The target was a 4-vinyl reductase 4VR domain-containing protein from Aquificota.

Target sequence: MEGEGTMKEAVEEVVRESSVLIDKEGLSNLYESVLKIAGFGLGGILYTAGKKAGNKGAVLLKDRLGVKGRDLIEAMVLAFEVGNWGKMKVEGVNEELYRVTVTENVLVSSLEKRRKKPVCHPLAGYIAGFFELALEDKVQVKEQQCMGKGDSACVFEVKVG

Starting minibinder sequence: LNEVLKLYIAQGDKDPMRDYADYWHMDAEDLMEEMEEMMENGDASEEEMEELMEMMEEMMEQMELVEEMEEIIQQ

Computed backbone of the complex, before any changes:
């Protein structure tokens, strides 16, 4: 693949062939309903489920596009935007630490009630599973800022190794 | 929620148990920090304190199951 524009076209085809349309407000309201299920420990379930989805998403893009490593992570960024999940930016701080910033995050875009803590557990998991496949190493992700909590963006810290 | 954790253990797949346990510990650390901050500031409402105590109770109830996951993972 020669440049981002060419990869973007390939990602658009994959998204068109492999995804479904869902109402943004409906999706956010559905997620809020899930968050209302009580209690401590729910985040880990959502993170674990998201991580499995991220791993499978990475395999799909890797197989369909023939990319790996950092290029595969860029494919994730493009797929996120093309799929209308929001805007994502990935910054490598060093080999063991990345920062992922998401604005216009659909998951928490229409919450009726402001949350007290970061709540994008399945997205954190998705990022973790995707990064593990792309970097071939263990990854932990923690949401440090969250639009559901009232912050201007969702910011995820991605620790590798 | 304990029944879901028991299902993770019954399935025996180490990767999901490791992912859950790692995230669980991160959540537990955040809860403990929130408790410390609330006690230091001393301005928590009665409702806020009750919610935090309920979450602490839930955390303690889950701890034995999470430790069981960790024992299995190390096998």
């Amino acid at each position: 693949m020669e440049g981002e524009g060419t990869m973007k076209e390939a990602v658009e085809e994959v998204v068109r062939e492999s995804s479904v349309l869902i109402d943004k407000e409906g999706l956010s309201n559905l997620y809020e309903s899930v968050l209302k299920i009580a209690g401590f420990g729910l985040g880990g379930i959502l993170y674990t489920a998201g991580k499995k989805a991220g791993n499978k998403g990475a395999v799909l893009l890797k197989d369909r596009l023939g990319v790996k490593g950092r290029d595969l992570i860029e494919a994730m960024v493009l797929a996120f935007e093309v799929g209308n999940w929001g805007k994502m930016k990935v910054e490598g701080v060093n080999e063991e630490l990345y920062r992922v910033t998401v604005t216009e995050n659909v998951l928490v875009s229409s919450l009726e009630k402001r949350r007290k803590k970061p709540v994008c557990h399945p997205l954190a998991g998705y990022i973790a599973g995707f990064f593990e496949l792309a970097l071939e190493d263990k990854v932990q992700v923690k949401e440090q800022q969250c639009m559901g909590k009232g912050d201007s963006a969702c910011v995820f810290e991605v620790k590798v190794g | 929620l304990n029944e879901v954790l028991k299902l993770y253990i019954a399935q025996g797949d180490k990767d999901p148990m490791r992912d859950y346990a790692d995230y669980w510990h991160m959540d537990a650390e955040d809860l403990m920090e929130e408790m410390e901050e609330m006690m230091e500031n001393g301005d928590a409402s009665e409702e806020e304190m009750e919610e935090l105590m309920e979450m602490m109770e839930e955390m303690m109830e889950q701890m034995e199951l999470v430790e069981e996951m960790e024992e299995i993972i190390q096998q």

Every structure and outcome here came from computational prediction, and none was measured in a laboratory.

## Mutant 1: A28V and E58L

The binder's Ala28 grazed the target's Phe40, and Glu58 hydrogen-bonded to that residue's backbone. In this binder, A28V and E58L were predicted to leave binding about the same. Val28 rested against Phe40, and Leu58 against target Gly39 and Phe40, so added nonpolar contact may have offset the lost hydrogen bond. The starting design remained the template, the sequence on which further mutations were made.

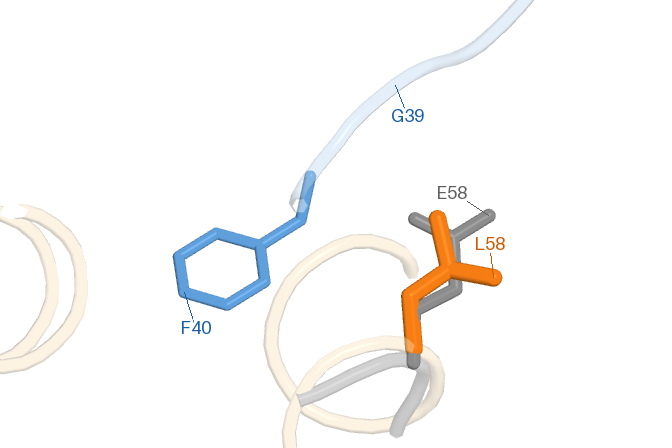
E58L beside target Gly39 and Phe40, with the old side chain gray, the new one orange and target residues blue. These views use one predicted model apiece and draw its polar contacts as dashes; only those that persist from model to model count as bonds in the text.

## Mutant 2: V4D, D22E and E51P

Binder Val4 lay against target Ile45, Asp22 brushed target Gln140, and Glu51 formed a salt bridge with target Lys116. With V4D, D22E and E51P in place, the modelled binder appeared to match the template. Asp4 still met Ile45, the longer Glu22 hydrogen-bonded to Gln140, and Pro51 lost touch with the target. Gain and loss may have cancelled, and the template stayed.

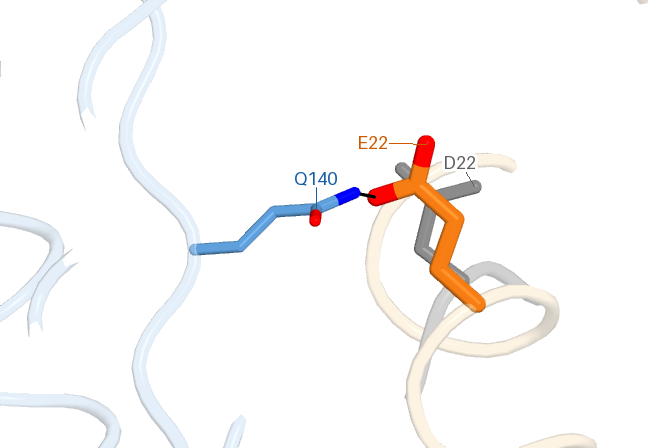
D22E next to target Gln140.

## Mutant 3: L1M and M55Q

Binder Leu1 touched target Gly41 and Ile45, while Met55 lay against target Phe40. After L1M and M55Q, the predicted interface was more stable. Met1 kept the old contacts and reached target Leu42 in this model, while Gln55 exchanged Phe40 for a hydrogen bond to target Lys117. Either the longer nonpolar chain or the new polar contact could have helped. This mutant became the template.

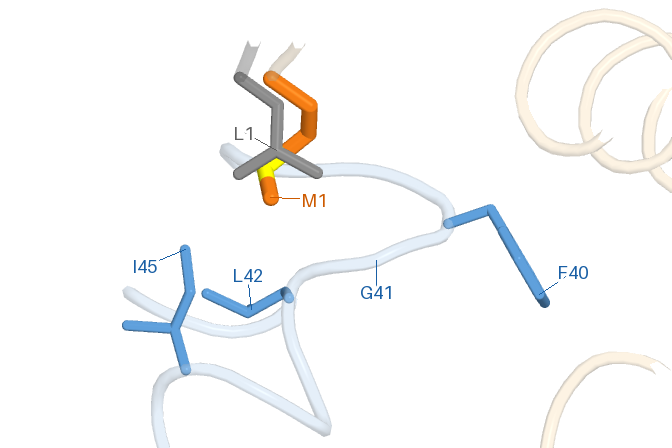
L1M with target Phe40, Gly41, Leu42 and Ile45.

## Mutant 4: D27E, E64P and E67M

Binder Asp27 sat against target Phe40, whereas Glu64 and Glu67 had no lasting contact with the target. Adding D27E, E64P and E67M was expected to make binding tighter. Glu27 still met Phe40, and Pro64 and Met67 stayed clear of the target, so the contacts did not explain the gain. All three mutations were carried into the template.

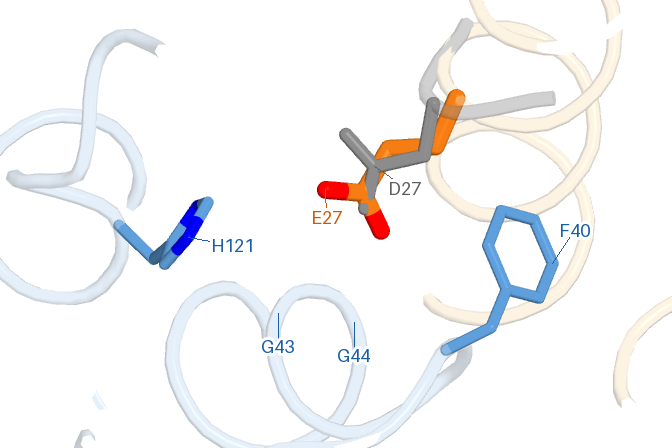
D27E with target Phe40, Gly43, Gly44 and His121.

## Mutant 5: Y23F and A28G

Binder Tyr23 nestled against target Gly43, Gly44, Tyr47 and His121, and hydrogen-bonded to the histidine. Ala28 only skimmed target Phe40. Against the template, Y23F and A28G were predicted to lose heavily on binding.

Phe23 kept the ring contacts but, lacking a hydroxyl, lost the hydrogen bond. Binder Tyr20 also lost its bond to the target's Gly41 backbone. Gly28 still skimmed Phe40, but glycine tends to destabilize helices and may have compounded the damage. Neither mutation was kept.

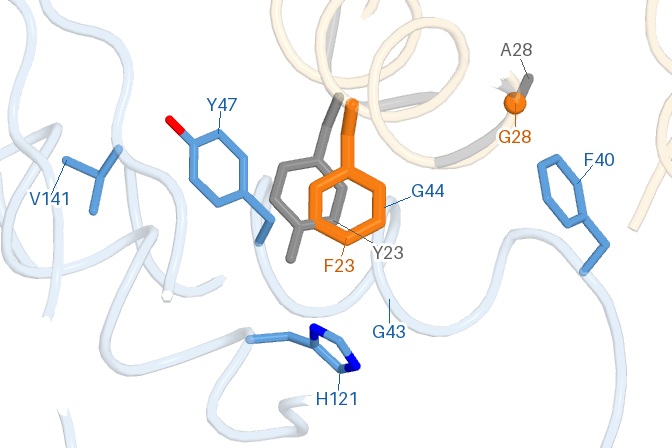
Y23F and A28G with target Phe40, Gly43, Gly44, Tyr47, His121 and Val141.

## Mutant 6: Y23F and E34Q

Y23F again replaced the binder tyrosine bonded to target His121, now alongside a mutation of Glu34, which formed a salt bridge with target Lys117. In this binder, the pair reduced predicted binding. Phe23 retained its neighbors without the hydrogen bond, and neutral Gln34 left the interface. Both polar losses could have mattered, and the template was unchanged.

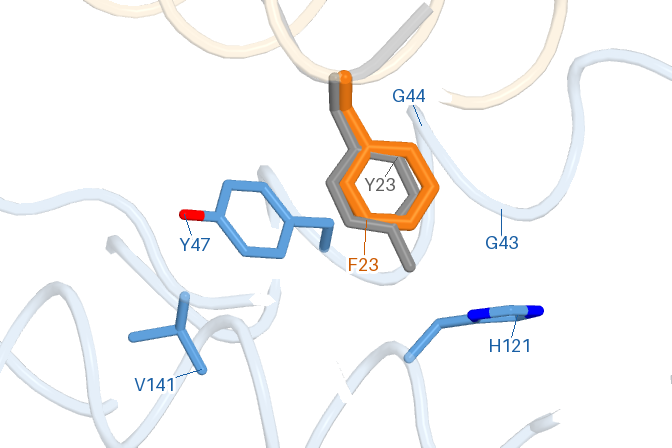
Y23F among target Gly43, Gly44, Tyr47, His121 and Val141.

## Mutant 7: M1F, E27K and Q62L

Binder Met1 touched target Gly41 and Ile45. Glu27 and Gln62 both leaned on target Phe40, and Gln62 also hydrogen-bonded to its backbone. With M1F, E27K and Q62L in place, the binder was predicted to fall far short of the template.

The complex could not be modelled reliably, leaving no new contacts to interpret. Leucine cannot make glutamine's side-chain hydrogen bond, but the added bulk at position 1 or the charge reversal at 27 could also have been responsible. The mutant was dropped.

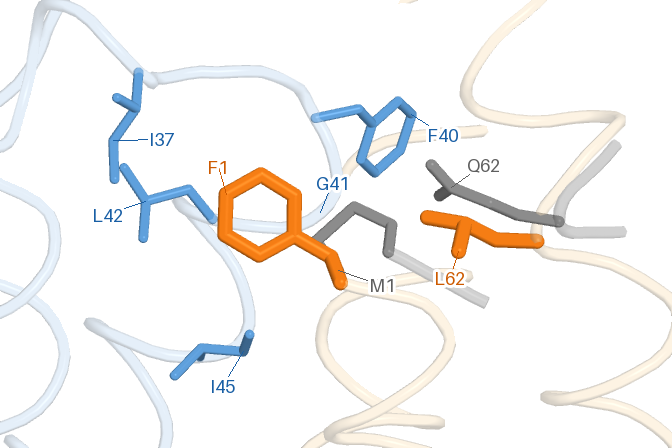
M1F and Q62L with target Ile37, Phe40, Gly41, Leu42 and Ile45.

## Mutant 8: Y8L and D19N

Binder Tyr8 lightly touched target Ile45 and Thr48, and Asp19 formed a salt bridge with target Lys51. After Y8L and D19N, the modelled interface was about as stable as before. Leu8 fell out of contact, while Asn19 stayed against Lys51 through a hydrogen bond. This suggested that Tyr8 contributed little and that a neutral polar partner could satisfy the lysine. The template was retained.

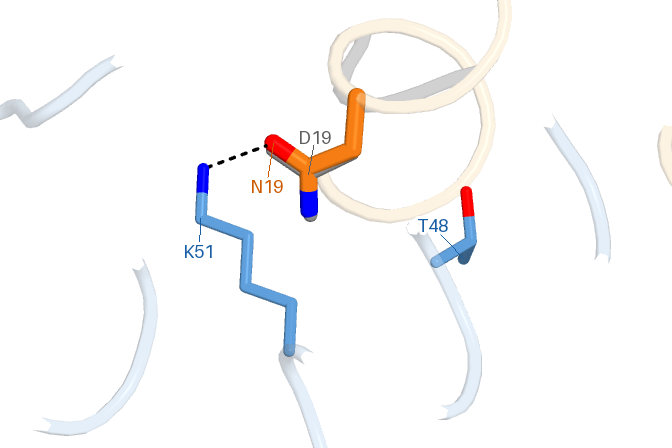
D19N near target Thr48 and Lys51.

## Mutant 9: Y8F, E27V and E58K

Binder Tyr8 brushed target Ile45 and Thr48, Glu27 rested on target Phe40, and Glu58 bonded to the Phe40 backbone. Adding Y8F, E27V and E58K was expected to make binding much weaker, and no trustworthy arrangement of the complex emerged.

Leucine had been tolerated at both 8 and 58 in other combinations. That cast suspicion on the new positive charge at 58, or on Val27, whose branched side chain suits helices poorly, though neither was tested alone. The template stood.

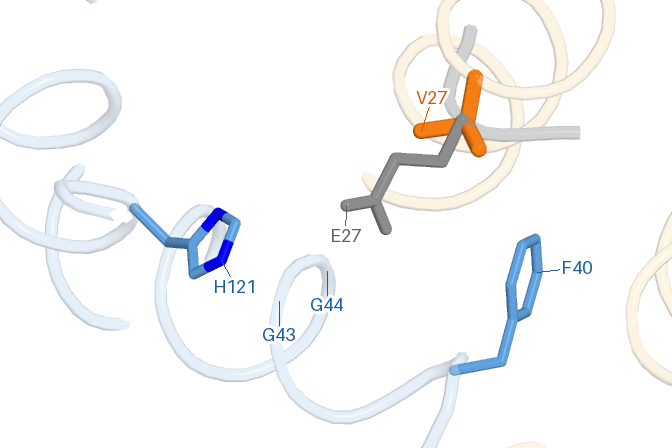
E27V with target Phe40, Gly43, Gly44 and His121.

## Mutant 10: R18K and Q55E

Binder Arg18 sat near the similarly charged target Lys138, and Gln55 hydrogen-bonded to target Lys117. Against the template, R18K and Q55E likely tied on predicted binding. Lys18 avoided the target, and Glu55 formed a salt bridge with Lys117. Both changes looked favorable, but charge interactions at a protein surface are often blunted by water. Neither was adopted.

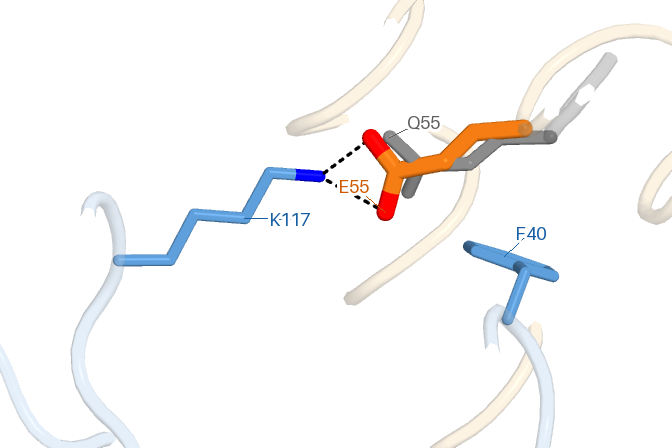
Q55E with target Phe40 and Lys117.

## Mutant 11: Y20S and E58L

Binder Tyr20 covered target Gly44 and Ile45 and hydrogen-bonded to the Gly41 backbone, while Glu58 bonded to the target's Phe40 backbone. In this binder, Y20S and E58L sharply reduced predicted binding.

Ser20 hydrogen-bonded to target Thr48 but was too small to replace the ring or reach Gly41. Leu58 met Gly39 and Phe40, just as in mutant 1, which had tied. Losing Tyr20 was therefore the likelier cause, and the template was kept.

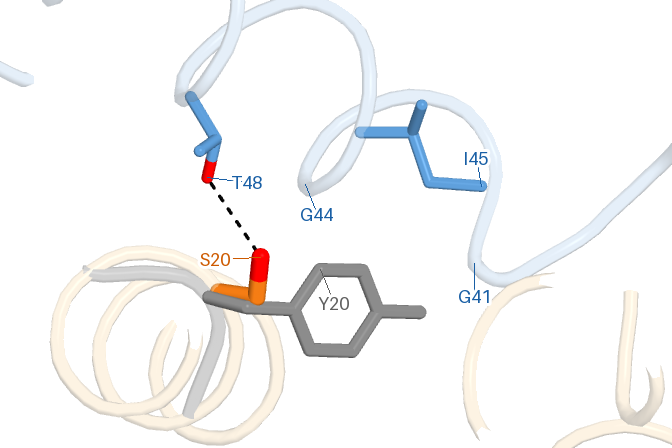
Y20S with target Gly41, Gly44, Ile45 and Thr48.

## Mutant 12: M1N, D19V and W24V

Binder Met1 contacted target Gly41 and Ile45, Asp19 paired with target Lys51, and Trp24 lay against target Phe40. With M1N, D19V and W24V in place, the modelled binder appeared to underperform the template by a wide margin.

Asn1 disengaged, Val19 touched target Tyr47, Thr48 and Lys51 without a salt bridge, and Val24 offered Phe40 a much smaller side chain. Binder Val4 and Leu31 also lost their contacts, and Tyr20 its bond to Gly41. The fit seemed to have loosened broadly, and the mutant was discarded.

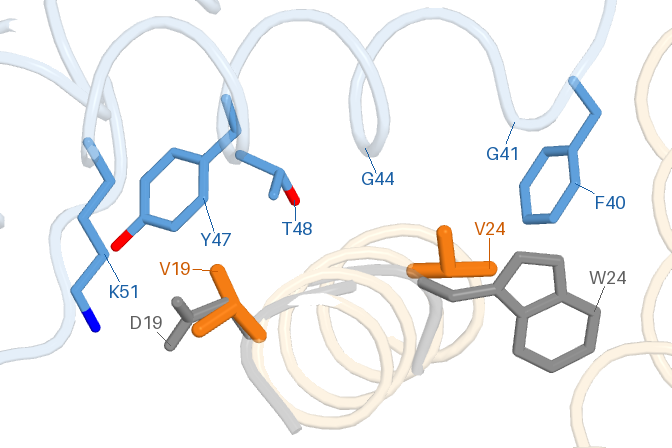
D19V and W24V with target Phe40, Gly41, Gly44, Tyr47, Thr48 and Lys51.

## Mutant 13: D19E, L31F and M59F

Binder Asp19 formed a salt bridge with target Lys51, while Leu31 and Met59 both touched target Phe40. After D19E, L31F and M59F, the predicted interface was less stable. Glu19 kept the salt bridge but lay near the target's negatively charged Glu132, and both new rings met Phe40. Repulsion or crowding may have contributed, though the contacts gave no clear answer. The template was unchanged.

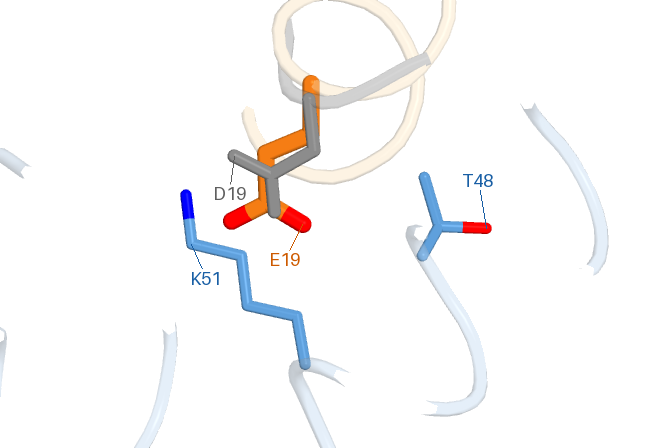
D19E near target Thr48 and Lys51.

## Mutant 14: M1K and E34Q

Binder Met1 rested on target Gly41 and Ile45, and Glu34 paired with target Lys117. Adding M1K and E34Q was expected to weaken binding. Lys1 made no lasting contact, echoing Asn1 and suggesting that this patch preferred a nonpolar partner. Gln34 merely grazed Lys117. Because E34Q was also in mutant 6, the missing salt bridge could have contributed to both declines. Neither mutation was kept.

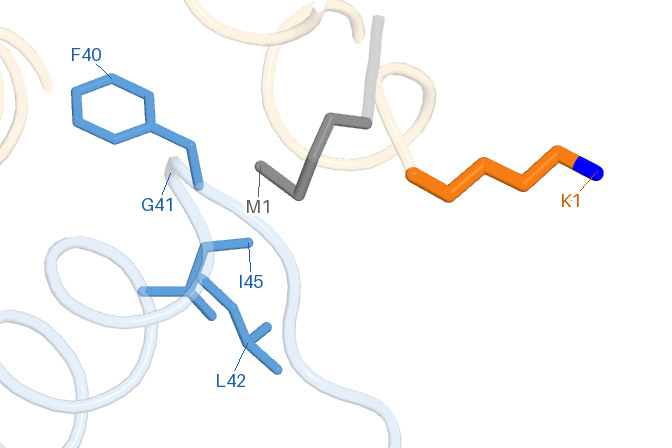
M1K with target Phe40, Gly41, Leu42 and Ile45.

## Mutant 15: Y23W and M59W

Binder Tyr23 lay across target Gly43, Gly44 and Tyr47 and bonded to His121, while Met59 touched target Phe40. Against the template, Y23W and M59W likely lost on predicted binding.

Trp23 gave up His121 and spread toward target Phe40 and Gly41, and Trp59 remained against Phe40. Binder Trp24 and Leu31 lost contact with Phe40, and Tyr20 lost its Gly41 bond. The larger rings apparently displaced useful neighbors, so the template stayed.

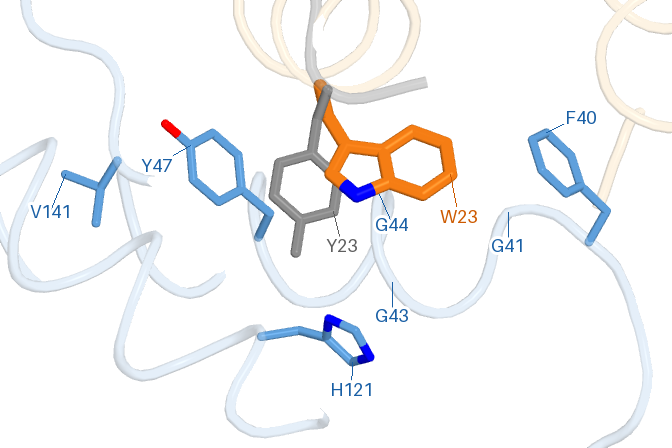
Y23W with target Phe40, Gly41, Gly43, Gly44, Tyr47, His121 and Val141.

## Mutant 16: Y8L and D22Y

Binder Tyr8 made slight contact with target Ile45 and Thr48, as did Asp22 with target Gln140. In this binder, Y8L and D22Y boosted predicted binding.

Leu8 again withdrew, but Tyr22 settled against target Tyr47 and Gln140 and hydrogen-bonded to the backbone of target Val141. Since Y8L had been part of a tie in mutant 8, D22Y was the likelier source of the gain, supplying both a broad ring and a far-reaching hydroxyl. This mutant became the template.

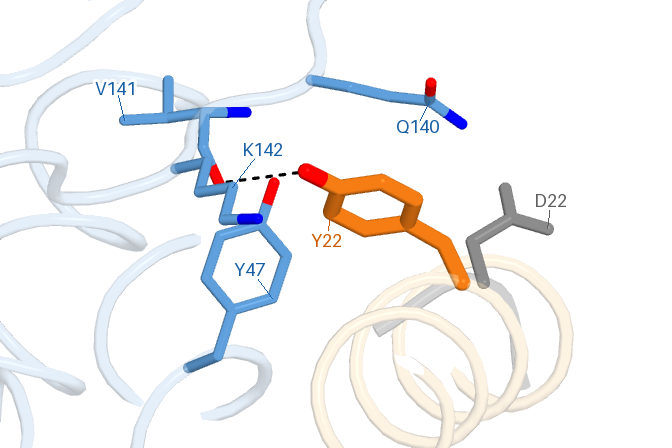
D22Y with target Tyr47, Gln140, Val141 and Lys142.

## Mutant 17: R18L, E27Q and D30F

Binder Arg18 lay near target Lys138, Glu27 touched target Phe40, and Asp30 formed a salt bridge with target Lys142. With R18L, E27Q and D30F in place, the binder was predicted to underperform the template.

Leu18 stayed off the target, Gln27 still met Phe40, and Phe30 leaned on target Pro118 and Lys142. Asp30's salt bridge was gone, as were those from binder Glu34 to Lys117 and Glu51 to Lys116. Nonpolar contact seemed a poor substitute along this lysine-rich edge, and the mutant was set aside.

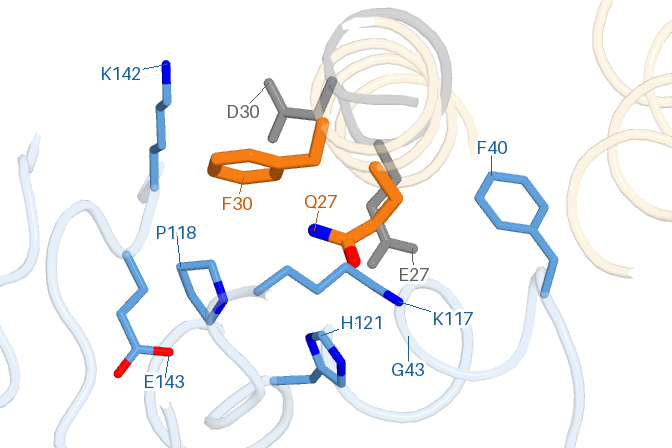
E27Q and D30F with target Phe40, Gly43, Lys117, Pro118, His121, Lys142 and Glu143.

## Mutant 18: Y22I and M26S

Binder Tyr22 contacted target Tyr47 and Gln140 and bonded to the Val141 backbone, while Met26 lay along target Lys142. After Y22I and M26S, the modelled interface was far less stable.

Ile22 retained only Gln140, and Ser26 scarcely reached Lys142. Binder Tyr23 also lost contact with Tyr47, and Tyr20 lost its Gly41 bond. Shortening side chains on neighboring helical turns probably removed support for the surrounding interface. The template was retained.

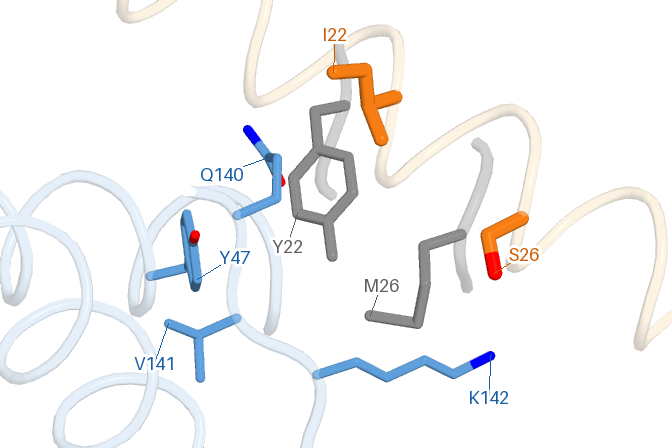
Y22I and M26S with target Tyr47, Gln140, Val141 and Lys142.

## Mutant 19: Y20L, Y23N and A28W

Binder Tyr20 and Tyr23 lay over the target helix around Gly44, bonding to the Gly41 backbone and His121 respectively, and Ala28 grazed target Phe40. Adding Y20L, Y23N and A28W was expected to make binding much weaker. The binder could not be placed with confidence. Removing both tyrosines was a plausible cause, given earlier results at those positions, although bulky Trp28 may also have interfered. The mutant was not kept.

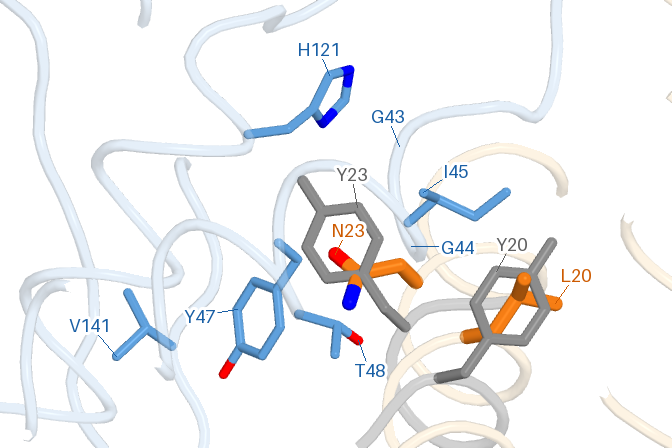
Y23N and Y20L with target Gly43, Gly44, Ile45, Tyr47, Thr48, His121 and Val141.

## The final design and what the target favored

Mutant 16 was the best design overall, carrying L1M, Y8L, D22Y, D27E, M55Q, E64P and E67M. Its interface was modelled with confidence, and it was predicted to bind far better than the starting design.

Final sequence: MNEVLKLLIAQGDKDPMRDYAYYWHMEAEDLMEEMEEMMENGDASEEEMEELMEQMEEMMEQMPLVMEMEEIIQQ

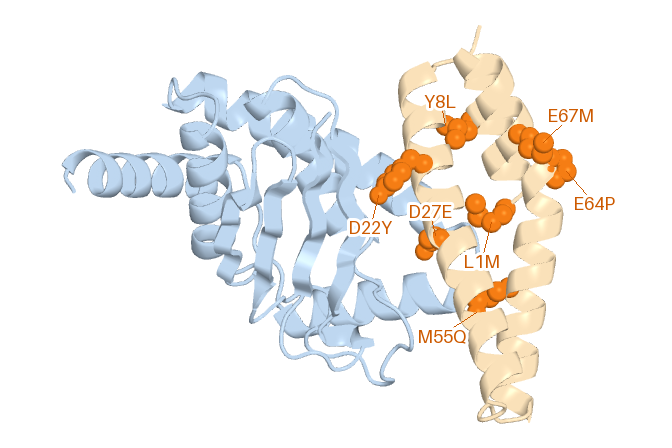
The final complex, with the target pale blue, the binder pale orange and side chains that differ from the start as orange spheres.

The predictions favored tyrosines at positions 20, 22 and 23 of the binder's second helix. Their rings covered the target surface around Gly43, Gly44, Ile45 and Tyr47, where glycines leave room for a close approach. They also hydrogen-bonded to the Gly41 backbone, the Val141 backbone and His121, respectively. Every mutant that replaced one of these tyrosines fared worse, though always alongside other mutations.

Around target Phe40, the models favored binder Trp24, Glu27, Leu31 and Met59, with Glu58 and Gln62 bonding to its backbone, although leucine seemed acceptable at 58. Methionine suited position 1, beside target Ile45, and position 26, along target Lys142. The target's lysines were matched by acidic binder residues: Asp19 for Lys51, Asp30 for Lys142, Glu34 for Lys117, and Glu48 and Glu51 for Lys116. Positions 8 and 18 appeared to matter little.

The predictions argued against shrinking the central aromatic residues, crowding larger rings around Phe40, putting polar side chains at position 1, or removing the negative charges at 30 and 34.